Side-chain edits in a nanobody against a Streptomyces DUF4097 protein

The nanobody covered a surface of neighbouring beta strands and their adjoining loops on the target, a DUF4097 family beta strand repeat-containing protein from Streptomyces. The strands presented mainly threonine, alanine and serine, while the loops supplied several acidic side chains and a phenylalanine.

Target sequence: MPTIRLIEAFVTLPAGSSLAVVTTSADTTVYGDLARLSVHSVSGDVTAQTVRVLETDTTSGDIAAETVTGELAARSVSGDVQVFSYQGDTANATTVSGDISLSATAQATGFITANSVSGDVHVTGAGHLTPRVHSVSGYALAH

Starting nanobody: EVQLVESGGGVVQPGGSLRLSCVASRISVSKNSMAWYRQTPGNQRDWLATILKSGKLMYADSVKGRFTVSRDNAKNTVYLQMNSLRPEDTALYYCRDNKYDYWGQGTLVTVSS

This is the structural model for those sequences.
Amino acid sequence: MPTIRLIEAFVTLPAGSSLAVVTTSADTTVYGDLARLSVHSVSGDVTAQTVRVLETDTTSGDIAAETVTGELAARSVSGDVQVFSYQGDTANATTVSGDISLSATAQATGFITANSVSGDVHVTGAGHLTPRVHSVSGYALAH
Amino acid sequence: EVQLVESGGGVVQPGGSLRLSCVASRISVSKNSMAWYRQTPGNQRDWLATILKSGKLMYADSVKGRFTVSRDNAKNTVYLQMNSLRPEDTALYYCRDNKYDYWGQGTLVTVSS
């Protein structure tokens, strides 16, 4: 049975580019600013610094972004979804058992929806909005 | 209630180094993303560095290569190692817990000859 080694690829793009990535287990790490990042992975983690539109779908990979400026659409089964500075106009995050943490800034507008089955859901900084947060058996808090 | 206590700030000459500590209570630093920020008078807090629960690291361009974030799970502590300090690094430095969005009270770093 062949042994598969981890492979690293380094890609340099102009600021404000869009990138789509499909992996099974490889992590995706993005530094700098992208207009759009779309990642579909099974177990690969997704880490982004600044992105306007973040669209991700993982099974067990964690999703983390320092800043989202426009739109968040993130789904995972058991991976966590974290956005540390959300200032966009549409956020949808869904997990089964992964936790969701989203910290909105005063610039955030529109709708924030975050749902889990058994993960914890925390949306902070959204007092000027009406976030919709829910977890069937976990904690769900918005403030 | 989550508490974050920063320490290690002080006065240092340009080119010097400091290590800041952030001791957390009521959360596990290994299970939460933790970050460092700084603030100068009259400005918003600037993000510097994040250590994700996975152990992955992110840095702002202004400190990449000079600052290193790390953690010690046994002490429930996050560190910021600051090397090659410059006068513009003078600021109040904060530790942040991203899950609950708690902040410490800050520790002052002054870089002056």

Residues are numbered sequentially along each chain, without an antibody numbering scheme. At the outset, all three CDRs touched target Phe84, and the binder's framework residues Tyr37 and Trp47 hydrogen-bonded to target Glu66. Every structure and effect described here was predicted, and none was measured. Each round applied an edit to the best design so far, called the reference.

Round 1. N98V, in CDR3, was predicted to diminish binding. Valine still lay against target Phe84, but the backbone hydrogen bond from binder Asn98 to target Ser101 disappeared. A side chain branched so close to the backbone may have displaced the loop.

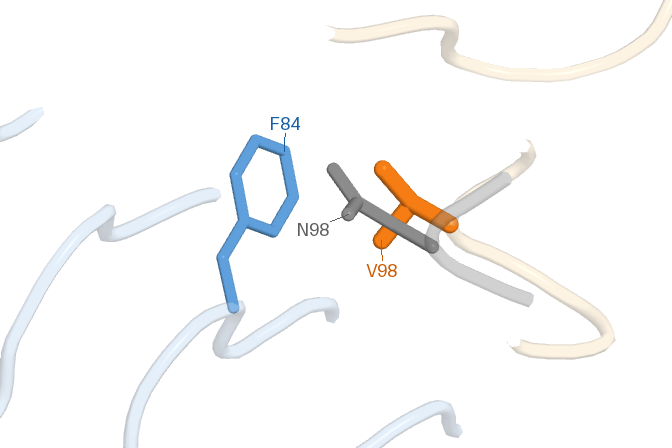
N98V beside target Phe84, with the old side chain gray, the new one orange and the target blue. In every panel, a dashed line is a polar contact in that particular model; a bond that most other predictions lack is treated as absent in the text.

Round 2. D101N, also in CDR3, scored above the reference and was carried forward. Aspartate had hydrogen-bonded to target Thr124, whereas asparagine rested against both Thr124 and Ser103 without that bond. Binder Ala35 also came into contact with target Phe84. Removing a negative charge plausibly suited this acidic target.

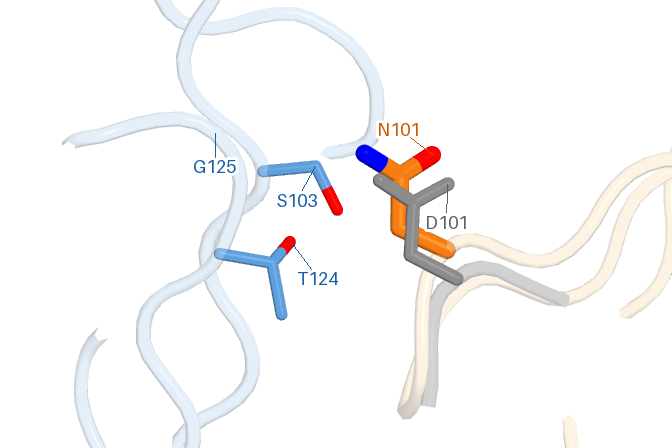
D101N with target Ser103, Thr124 and Gly125.

Round 3. The CDR1 edit S33N scored below the reference. Asparagine preserved serine's hydrogen bond to target Gln82 and its contact with Phe84, and added packing against Gln82. Elsewhere, the backbone of binder Tyr59 lost a hydrogen bond to target Gln49. These mixed changes did not clearly explain the decline.

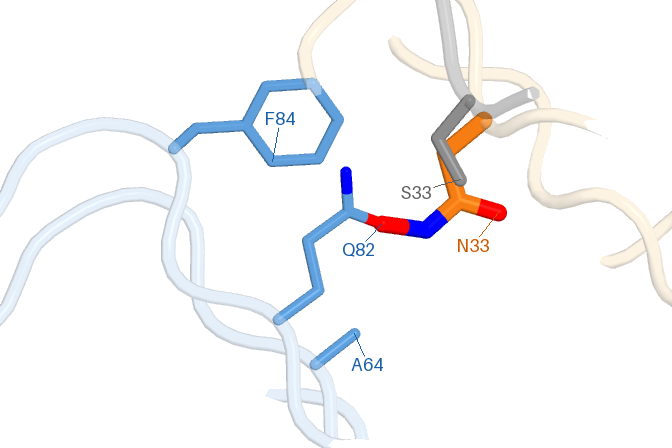
S33N near target Ala64, Gln82 and Phe84.

Round 4. L52F, in CDR2, was predicted to be highly damaging. Both side chains touched target Ala64, but with phenylalanine present, binder Lys56 lost its salt bridge to target Asp45, and binder Asn98 its hydrogen bond to the backbone of target Val83. Accommodating the larger, rigid ring may have shifted the nanobody.

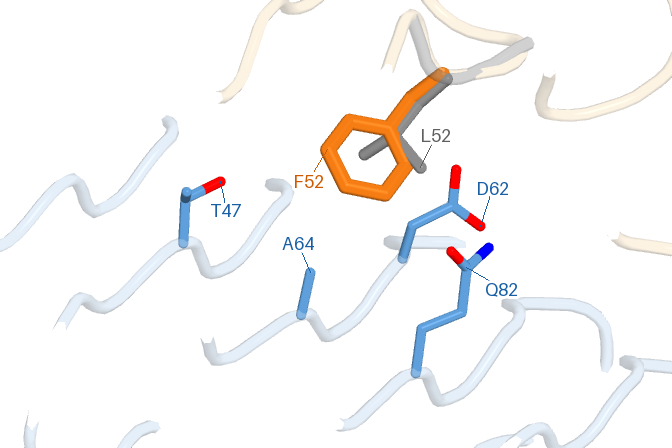
L52F near target Thr47, Asp62, Ala64 and Gln82, with the old binder laid onto the new pose.

Round 5. N98F scored far below the reference. Binder Asn98 had touched target Phe84 and formed hydrogen bonds with Val83 and Ser103. The variant could not be placed reliably on the target, possibly because the ring had no room there.

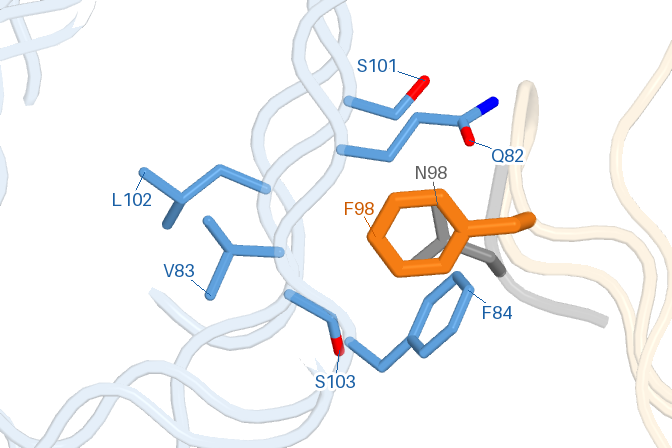
N98F among target Gln82, Val83, Phe84, Ser101 and Ser103.

Round 6. N98G was predicted to boost binding, and the variant became the reference. Glycine gave up asparagine's side-chain contacts, and its backbone bonded to target Ser101 in place of Ser103. In CDR2, binder Lys53 gained a salt bridge to target Asp62, while binder Lys56 lost its own to target Asp45. Glycine's small size or flexibility may have let CDR3 settle more comfortably.

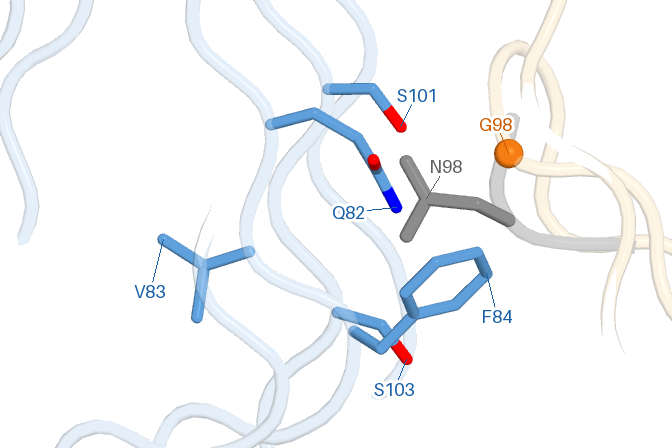
N98G with target Gln82, Val83, Phe84, Ser101 and Ser103.

Round 7. D97L, in CDR3, was predicted to diminish binding sharply. Aspartate had only grazed target Phe84, yet the leucine variant had no dependable binding position. Direct contacts did not account for this, though binder Asp97 might have supported the loop's shape.

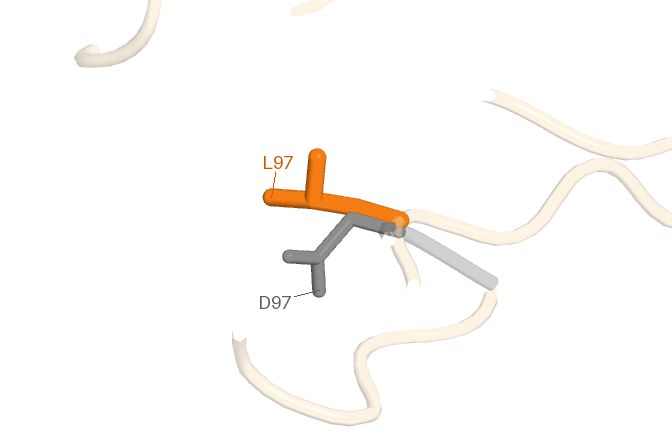
D97L, with no target residue near enough to be drawn.

Round 8. The CDR3 edit K99T was predicted to be advantageous and was kept. Lysine had formed salt bridges with target Asp99 and Asp120 and a backbone hydrogen bond to Ser101; threonine instead leaned on target His122. Binder Lys53 took over the pairing with target Asp99, and binder Lys56 regained target Asp45. A compact contact may have been worth more than exposed salt bridges that other lysines could partly replace.

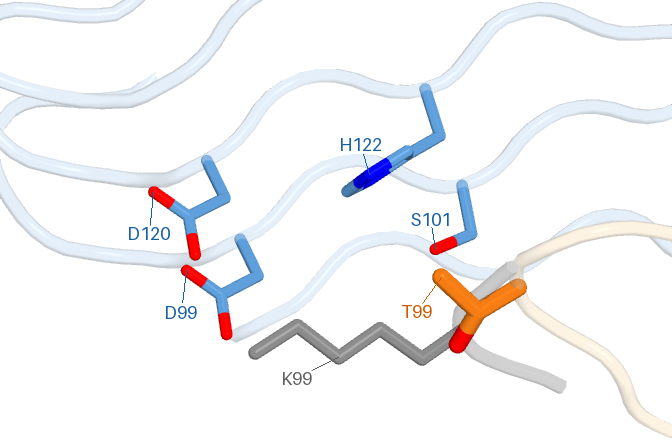
K99T beside target Asp99, Ser101, Asp120 and His122.

Round 9. With S33I, the design scored far below the reference. Isoleucine maintained contact with target Phe84 but could not supply serine's hydrogen bond to Gln82. Binder Leu52 also moved off target Ala64, and the salt bridges to target Asp99 and Asp45 broke, suggesting that the added bulk disturbed CDR2.

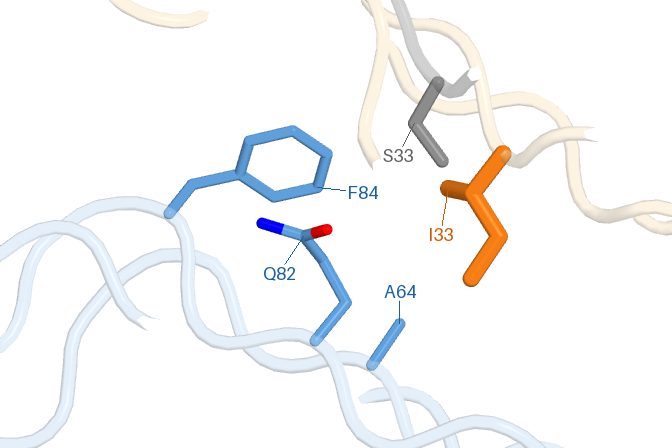
S33I with target Ala64, Gln82 and Phe84.

Round 10. G98L was predicted to be severely damaging. Glycine's backbone had by then been hydrogen-bonding to target Gln82, and with leucine no trustworthy model of the complex emerged. As with phenylalanine, crowding was a likely cause.

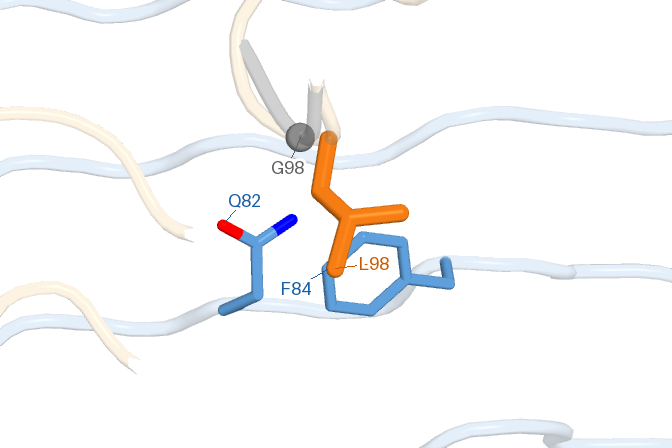
G98L near target Gln82 and Phe84, with the variant laid onto the earlier design's pose.

Round 11. G98T was predicted to diminish binding greatly. Threonine touched target Phe84 and made backbone hydrogen bonds to Ser101 and Ser103 in place of Gln82. However, binder Ala35 and Arg96 both lost their packing against target Phe84, so even this modest side chain appeared to intrude on its neighbours.

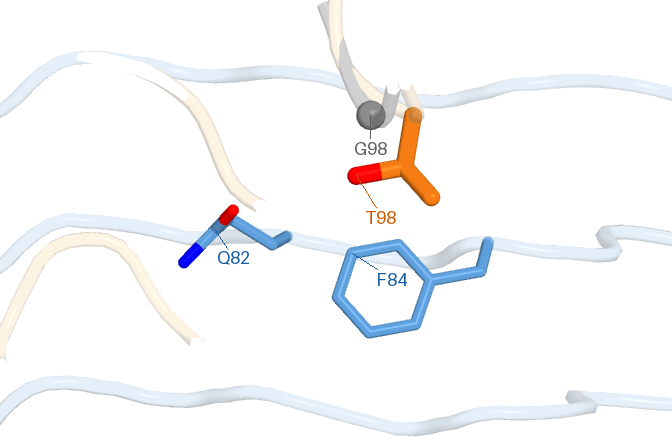
G98T beside target Gln82 and Phe84.

Round 12. S33R scored far below the reference. Serine had fitted against target Gln82 and Phe84, whereas the arginine variant's placement was too uncertain to assign contacts. The long, charged side chain probably exceeded the available space.

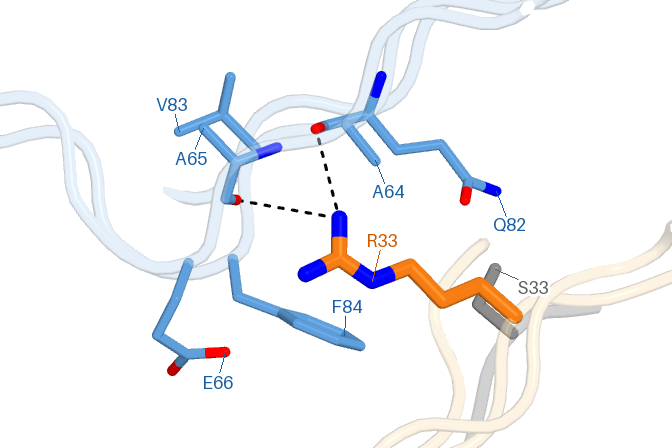
S33R among target Ala64, Glu66, Gln82 and Phe84.

Round 13. T50F, in CDR2, was predicted to boost binding and entered the reference. Threonine had touched only target Phe84, while phenylalanine spanned Thr47, Ala64 and Phe84. Binder Met58 also reached target Thr29 and Tyr31. The ring seemed to fill space above the short strand side chains, outweighing a lost salt bridge between binder Lys56 and target Asp45.

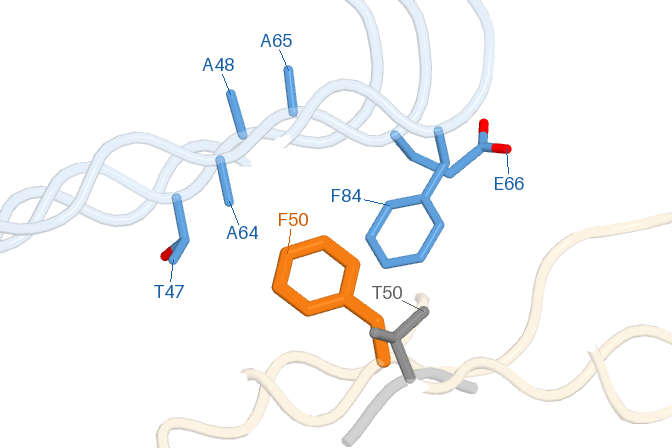
T50F with target Thr47, Ala64, Glu66 and Phe84.

Round 14. L52A was predicted to be damaging. Leucine had sat against target Ala64, which alanine scarcely reached, and binder Met58 lost contact with target Thr29. Together with round 4, this suggested that the position called for a nonpolar side chain of intermediate size.

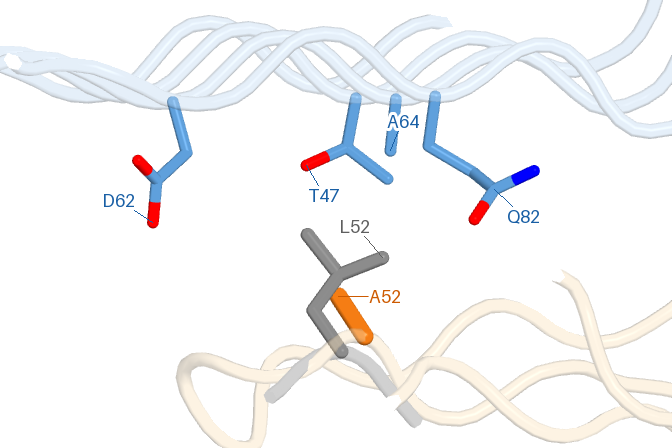
L52A near target Thr47, Asp62, Ala64 and Gln82.

Round 15. F50K was predicted to diminish binding steeply. Lysine formed a salt bridge with target Glu66 and still touched Phe84, but gave up the ring's contacts with Thr47 and Ala64. Binder Ala35 also parted from target Phe84. The new charge pair apparently could not make up for the lost nonpolar packing.

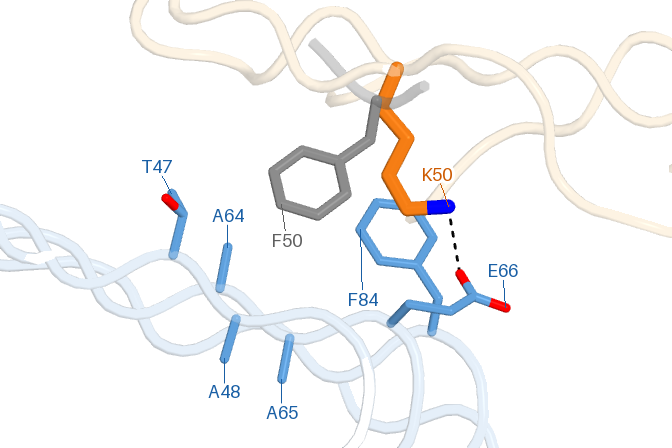
F50K beside target Thr47, Ala64, Glu66 and Phe84.

Round 16. S33A was predicted to be tolerated, scoring about level with the reference, which retained serine. Alanine stayed against target Gln82 and Phe84 without the hydrogen bond to Gln82. Given the results for asparagine, isoleucine and arginine, small size seemed to matter more here than that bond.

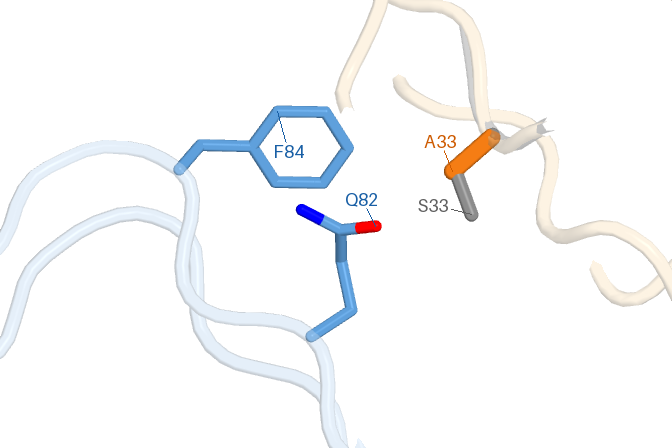
S33A with target Gln82 and Phe84.

The best design overall was the reference established in round 13. It carried D101N, N98G, K99T and T50F, scored far above the starting nanobody, and had a confidently predicted interface.

Final nanobody: EVQLVESGGGVVQPGGSLRLSCVASRISVSKNSMAWYRQTPGNQRDWLAFILKSGKLMYADSVKGRFTVSRDNAKNTVYLQMNSLRPEDTALYYCRDGTYNYWGQGTLVTVSS

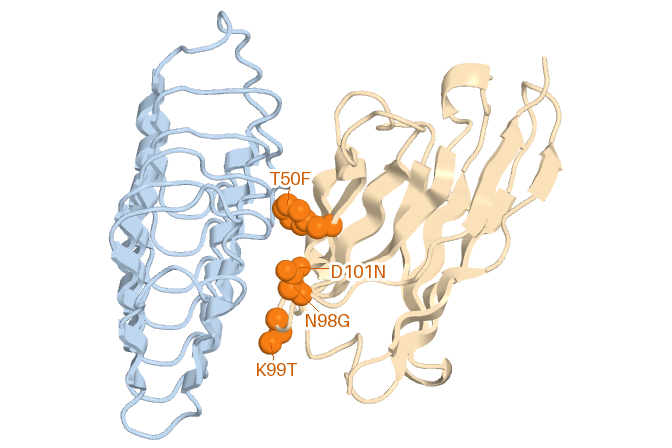
The whole final complex, with the target pale blue, the binder pale orange and the side chains that differ from the start as orange spheres.

The predictions favored a binder that fitted closely around target Phe84 and covered the short side chains beside it. On the binder, this meant an aromatic ring at position 50, a medium-sized aliphatic residue such as leucine at 52, and serine or alanine at 33. In CDR3, the preferred residues were glycine at 98, threonine at 99 against target His122, and neutral asparagine at 101 against target Ser103 and Thr124.

Other modelled contacts were never tested by an edit. Binder Ala35 and Arg96 flanked target Phe84, binder Tyr37 and Trp47 met target Glu66, and binder Met58 lay across target Thr29, Tyr31 and Thr47. Binder Lys53 and Lys56 paired with aspartates in the target's loops.

The predictions disfavored bulky or branched side chains at binder positions 33 and 98, either phenylalanine or alanine at 52, and leucine in place of Asp97. Despite the target's many acidic residues, they also weighed against trading the ring at position 50 for a salt bridge.